Sequence changes in a minibinder against ribonuclease VapC

The target is the bacterial ribonuclease VapC.

Target sequence: MSFVLDASVVVAWLLDDEDDPVARAVLERLASEAALVPQAWHVEVRSALLGAERRGRLQPAQADDCLGRARELPVQTDSSPDLDRAFALARARRLSVYDALYLELALRTGTPLATLDRALTGAARAESVGLVRGSTSPDSA

Starting binder sequence: MTKKERQAATILYIFVEIFTRSLVKKIRESGGDKEKLKAIGEEAIKNGKRIEKVAKKLEERLAQ

Computed backbone of the complex, before any changes:
């Protein structure tokens, strides 16, 4: 079974120095399940890494390493978004259209969404889209 | 390495990096506090067990 992977989770894996239990649970799930991503995911990841480099958080070689790791993640890229539905979701749930692409993909494929973005989490709940959450085991959930 | 092997290695590498960055930050912030350092050591042991579980799952998938 698949899940939709928001770029915010990947950025947390690569850049954050906090052990977020949701981000960890998503990575554990990726060991067992394939991830689905919209085309914009690839752009968002690169934009975040380049932004971190420009702010001095990463040296160029470190940003290259992070990009290499992101490229090796087991993701399938969606090629057929319903852009009109994404627009309507963005309007109804007060999301950016970019964030709404994740929600549209999850709805169309009937799969849960993995995100650390509060607005996208709230919109997923309003649309009855399942969320990937922390584990129920000690320290994992 | 095959594509599946590179993907598995990448997932495992990211797990190790996340835990290492988190522990290093906590050690730095501990200021040498003995009780904080002890708790950090216990967390490191738990993280090792989590890494082992993930590694076993990835090995099972690669054996397919």
């Amino acid at each position: 079974m698949s899940f939709v992977l928001d770029a915010s989770v990947v950025v947390a894996w690569l850049l954050d120095d906090e052990d977020d239990p949701v981000a960890r649970a998503v990575l554990e799930r990726l060991a067992s399940e394939a991830a689905l991503v919209p085309q914009a995911w690839h752009v968002e990841v690169r934009s975040a890494l380049l932004g971190a480099e420009r702010r001095g958080r990463l040296q160029p070689a470190q940003a290259d390493d992070c990009l290499g790791r992101a490229r090796e993640l087991p993701v399938q890229t969606d090629s057929s978004p319903d852009l009109d539905r994404a627009f309507a979701l963005a309007r109804a749930r007060r999301l950016s259209v970019y964030d709404a692409l994740y929600l549209e993909l999850a709805l169309r494929t009937g799969t849960p969404l993995a995100t650390l973005d509060r607005a996208l989490t709230g919109a997923a709940r309003a649309e009855s889209v399942g969320l990937v959450r922390g584990s129920t085991s000690p320290d994992s959930a | 390495m095959t594509k599946k092997e590179r993907q598995a290695a990448t997932i495992l590498y990211i797990f190790v990096e996340i835990f290492t960055r988190s522990l290093v930050k906590k050690i730095r912030e501990s200021g040498g506090d003995k009780e904080k350092l002890k708790a950090i050591g216990e967390e490191a042991i738990k993280n090792g067990k989590r890494i082992e579980k993930v590694a076993k799952k990835l090995e099972e998938r690669l054996a397919q």

All structures here are computer models, and the effects on binding are predicted from them rather than measured.

1. The variant Q7K, I18Y, R21L scores far below the starting design, which remains the parent sequence. In the parent's first helix, Q7 meets target P74, I18 rests on target W13, and R21 hydrogen-bonds to the target backbone at W13, L14 and D16. Leucine cannot make those bonds, a plausible cost, but the variant cannot be placed reliably, so its contacts are unknown.

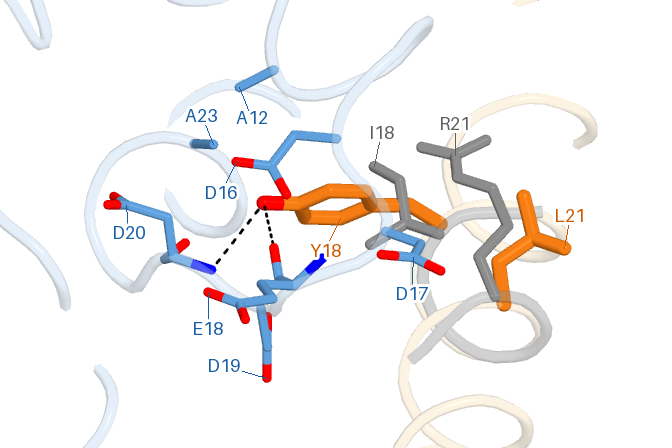
I18Y and R21L near target A12 and D16 to D20, with old side chains gray, new ones orange and target residues blue. Here and below, any dashes link polar atoms that lie close in one sampled model; some don't hold up in repeat predictions, and the text doesn't count them.

2. Together, I14M, R21E and R61K are predicted to weaken binding and are dropped. Binder M14 trades target L27 for L73, and second-helix K61 loses a backbone bond to target A31. Binder E21 gives up arginine's backbone bonds and brings a negative charge near target D16 and D17, probably a poor match for this acidic loop.

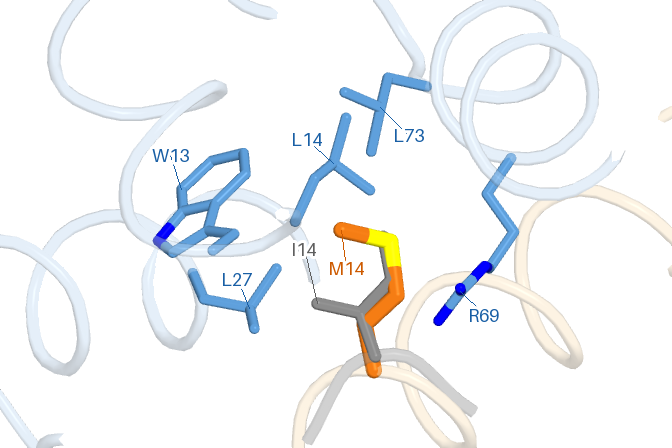
I14M among target W13, L14, L27, R69 and L73.

3. With F19L, R28H and L58E, the design scores below the parent sequence, which stands. Binder L19 only grazes target D19 and R24, where phenylalanine rested, and position 28 has no steady contact either way. Second-helix E58 still meets target A31, though a carboxylate may suit that small nonpolar residue less than leucine does.

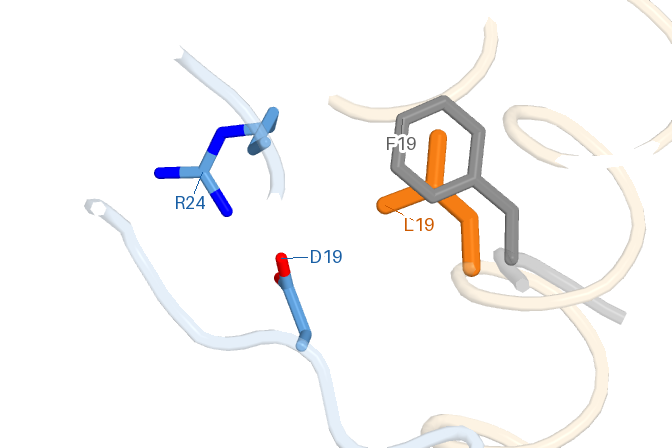
F19L beside target D19 and R24.

4. The first-helix changes F15Y, E17S and I18M are predicted to be helpful and enter the parent sequence. Binder Y15 keeps the ring's contacts with target L27 and E28, reaches R24, and adds a hydrogen bond to E28. Binder M18 lies against target R24 instead of W13, while S17 gives up a salt bridge to target R69. Tyrosine's hydroxyl may help outweigh that loss, but no change is tested alone.

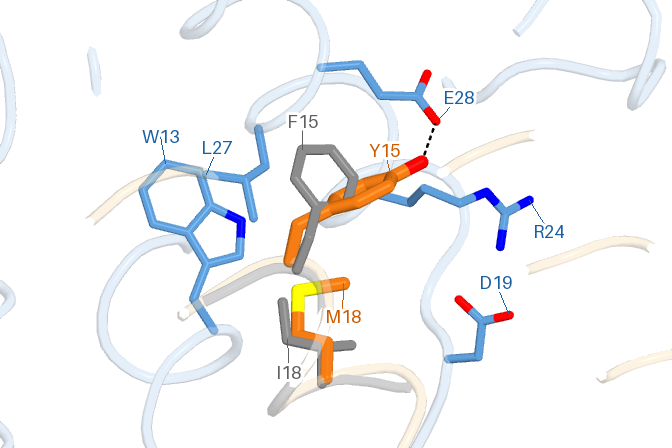
F15Y and I18M with target W13, R24, L27 and E28.

5. Combining I11V, I14T and K57I is predicted to be harmless but brings no gain, so the parent sequence stays. The smaller binder residues each keep part of their footing: V11 loses target L27, and T14 loses target L14 and R69. Second-helix I57 settles against target A31, possibly compensating.

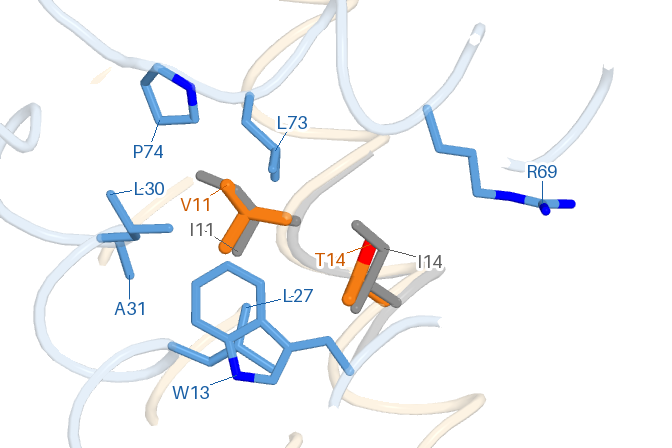
I11V and I14T near target W13, L27, L30, A31 and P74.

6. The variant I11V, R50Y, R61Y scores far below the parent sequence and is discarded. Binder V11 keeps isoleucine's partners, while Y61 loses contact with target P74. In the second helix, Y50 removes a like-charge pairing with target R24 and hydrogen-bonds to both R24 and the backbone of target S137. These contacts do not explain so large a fall.

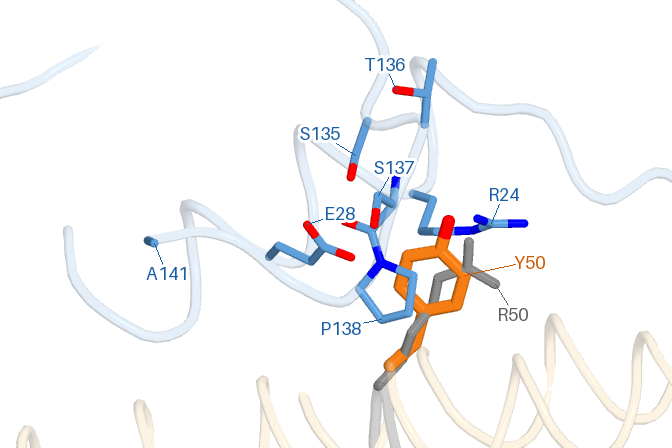
R50Y beside target R24, S137 and P138.

7. Introducing M18R, K53L and V54A is predicted to be very harmful, and none is kept. In the parent sequence, M18 touches target R24, while second-helix K53 bonds to the backbone of target P138 and D139, and V54 meets target E28. No dependable complex emerges for the variant, so repulsion between binder R18 and target R24 is only a conjecture.

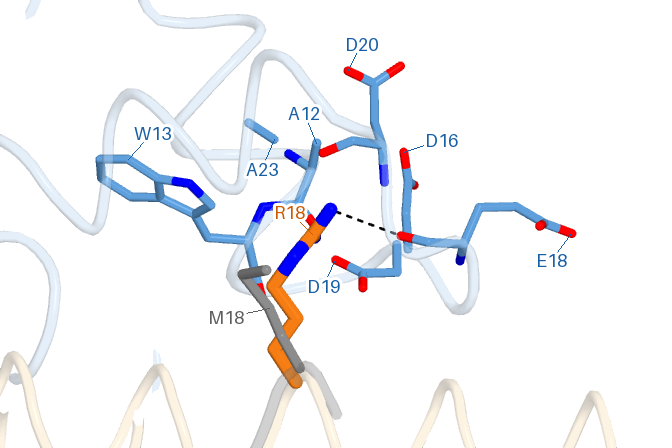
M18R near target W13, D16, D19 and A23.

8. Y13L, R50H and R61A together score below the parent sequence and are set aside. Binder L13 still touches target R69, and H50 exchanges target R24 and P138 for a hydrogen bond to E28. Binder A61 has no lasting contact, and K46 and K53 lose hold of the target's C-terminal loop, suggesting a less well anchored second helix.

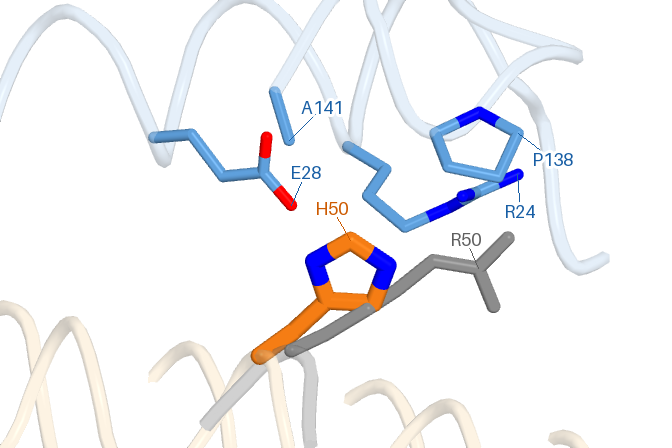
R50H with target R24, E28 and P138.

9. The changes Y13I, Y15K and S22T are predicted to weaken binding greatly and are not retained. Contacts at binder positions 13 and 22 are unaltered. Binder K15 forms a salt bridge with target E28 but loses R24, and binder I11, M18 and F19 each lose a partner. A flexible lysine apparently cannot replace the aromatic ring's support for the surrounding interface.

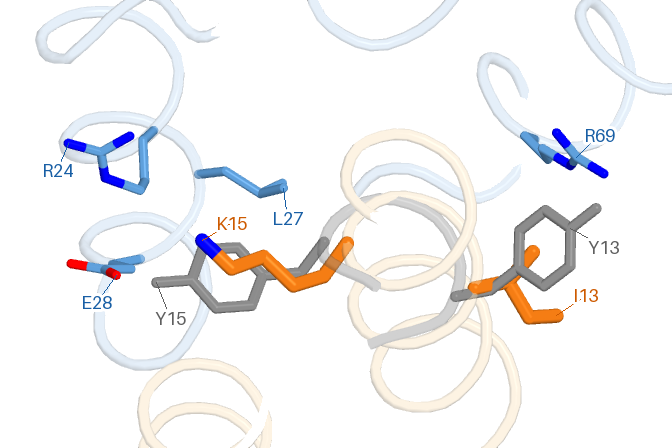
Y15K and Y13I with target R24, L27, E28 and R69.

10. A variant carrying R6L, K46N and R61K scores about level with the parent sequence, which is kept. First-helix L6 touches target E72 without the former salt bridge, while second-helix N46 and K61 lose target P138 and P74, respectively. These interactions seem dispensable, perhaps because water competes for such charged side chains.

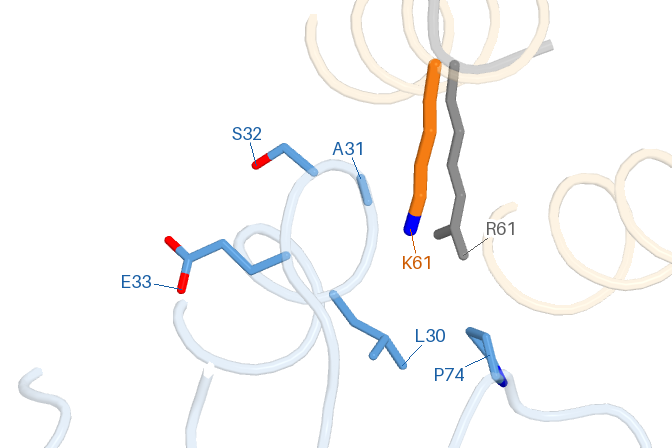
R61K near target L30 to E33 and P74.

11. I14M, Y15L and R50L are jointly predicted to be harmful and are not adopted. Binder M14 adds target L73 to its neighbors, and L50 lies against target R24 and E28. Binder L15 retains only target L27, losing tyrosine's broad contact and hydrogen bond, which may outweigh the gains.

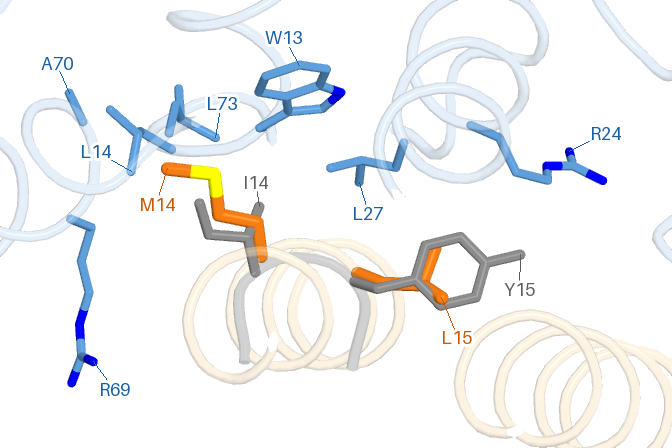
I14M and Y15L among target W13, R24, L27 and L73.

12. With Q7A, I11K and M18L, the variant scores far below the parent sequence and is dropped. The parent's I11 sits among target L27, L30, A31 and P74, with Q7 also on P74 and M18 on target R24. Burying lysine in that nonpolar patch would probably be costly, although the variant's position is too uncertain to confirm this.

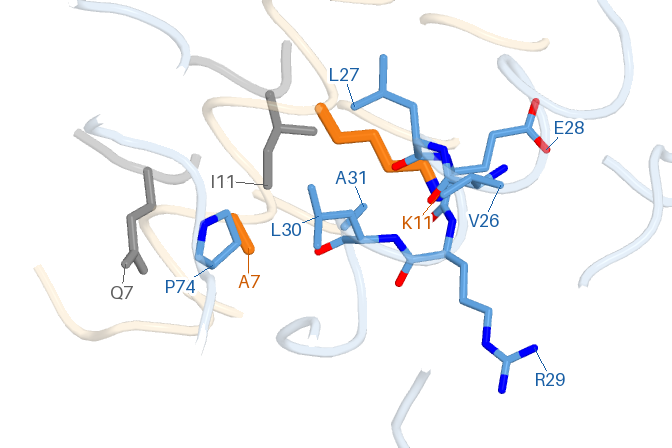
I11K and Q7A, laid onto the earlier design's pose, near target L27, L30, A31 and P74.

13. The combination T10S, F19L and K57I is predicted to strengthen binding and becomes the parent sequence. Where T10 leaned on target R69 and E72, first-helix S10 hydrogen-bonds to the R69 backbone. Binder I57 sits against target A31 and S32, which lysine only brushed, while L19 draws back from target D19 and R24. F19L and K57I each appeared earlier in variants that brought no gain, hinting at a role for S10, but their companion changes differed.

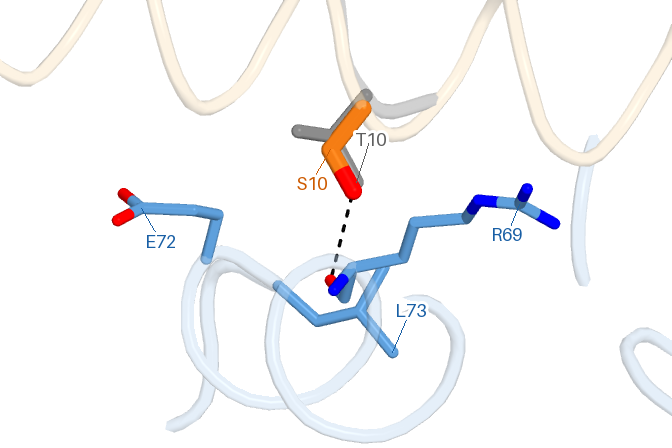
T10S beside target R69, E72 and L73.

14. I14V, R50D and K53M score below the new parent sequence and are left out. Binder D50 turns a like-charge pairing with target R24 into a salt bridge, and position 53 makes little contact either way. The shorter binder V14 loses target L14 and L73, so reduced nonpolar contact may cost more than the charge pair returns.

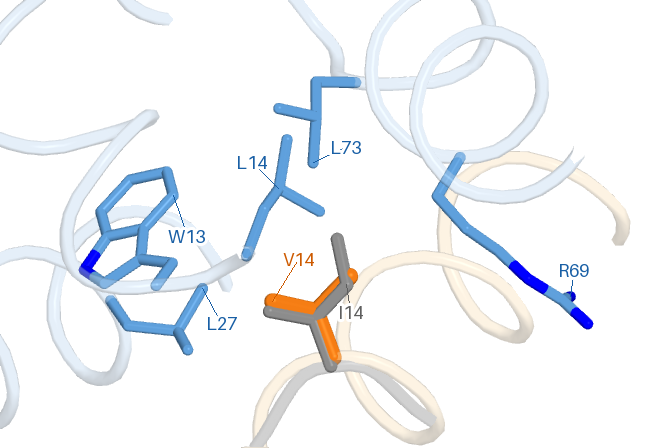
I14V among target W13, L14, L27, R69 and L73.

15. The set Y15L, L19Q and R50L is predicted to weaken binding, leaving the parent sequence in place. Binder L15 again keeps only target L27, Q19 stays marginal, and L50 trades target P138 for E28. A new salt bridge from binder K53 to target E28 appears insufficient to compensate. Because Y15L and R50L again occur together, their effects cannot be separated.

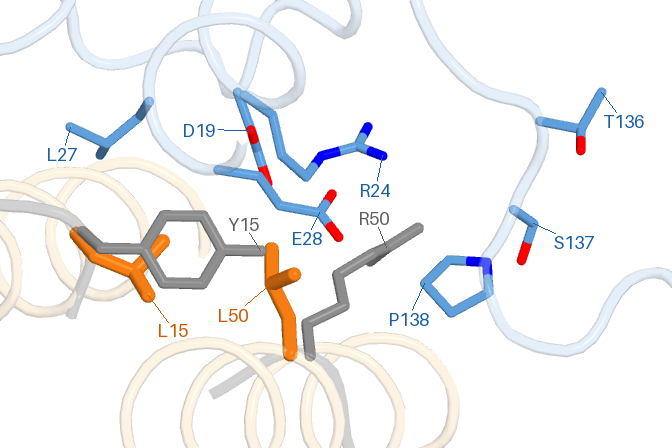
R50L and Y15L near target R24, L27, E28 and P138.

16. The variant I14V, S22D, I57S scores far below the parent sequence and is not carried forward. Binder V14 again loses target L14 and L73, and S57 scarcely reaches target A31. First-helix D22 keeps serine's bond to the backbone of target D19 but puts a like charge beside it. Repulsion and lost nonpolar contact may both contribute.

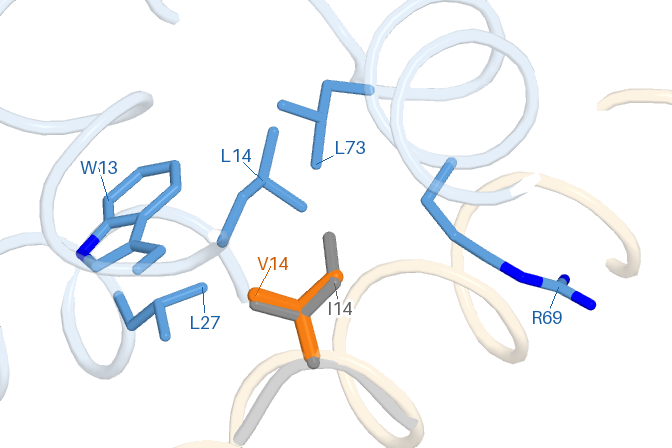
I14V with target W13, L14, L27, R69 and L73.

The best design is variant 13, which carries T10S, F15Y, E17S, I18M, F19L and K57I and scores far above the starting design, with a confidently modelled interface.

Final binder sequence: MTKKERQAASILYIYVSMLTRSLVKKIRESGGDKEKLKAIGEEAIKNGKRIEKVAKILEERLAQ

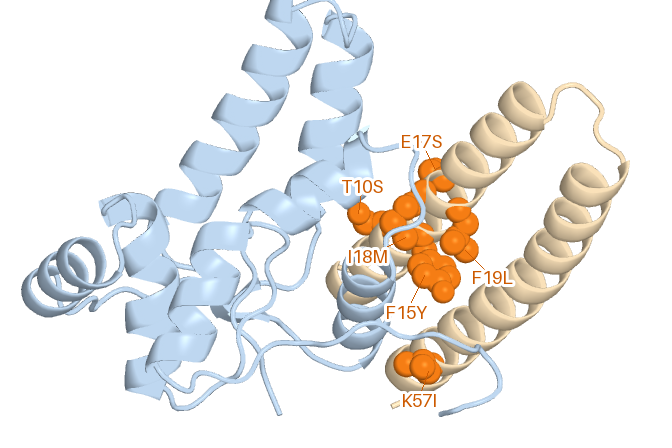
The final complex, with the target pale blue, the binder pale orange and side chains that differ from the start as orange spheres.

The predictions favor a binder whose first helix lays nonpolar side chains across the target's helices: I11 against target L30, A31 and P74, I14 among target W13, L14, L27 and L73, and M18 against target W13 and R24. Tyrosine suits position 15, offering both a broad ring and a hydrogen bond to target E28. Around this core, the models favor small hydroxyl side chains at binder positions 10 and 22 that bond to the target backbone, and basic R21 and K25 facing the target's acidic loop from D16 to D19. On the second helix, nonpolar I57 and L58 cover target A31.

Since changes always come in groups, advice on single positions is inferred. The predictions argue against charge at binder positions 11 and 58, an acid at 22, and removing R21 or the ring at 15. Every variant replacing binder R50 also scores lower, despite that residue's closeness to target R24. An added salt bridge is no assurance of better predicted binding, particularly when nonpolar contact is lost alongside it.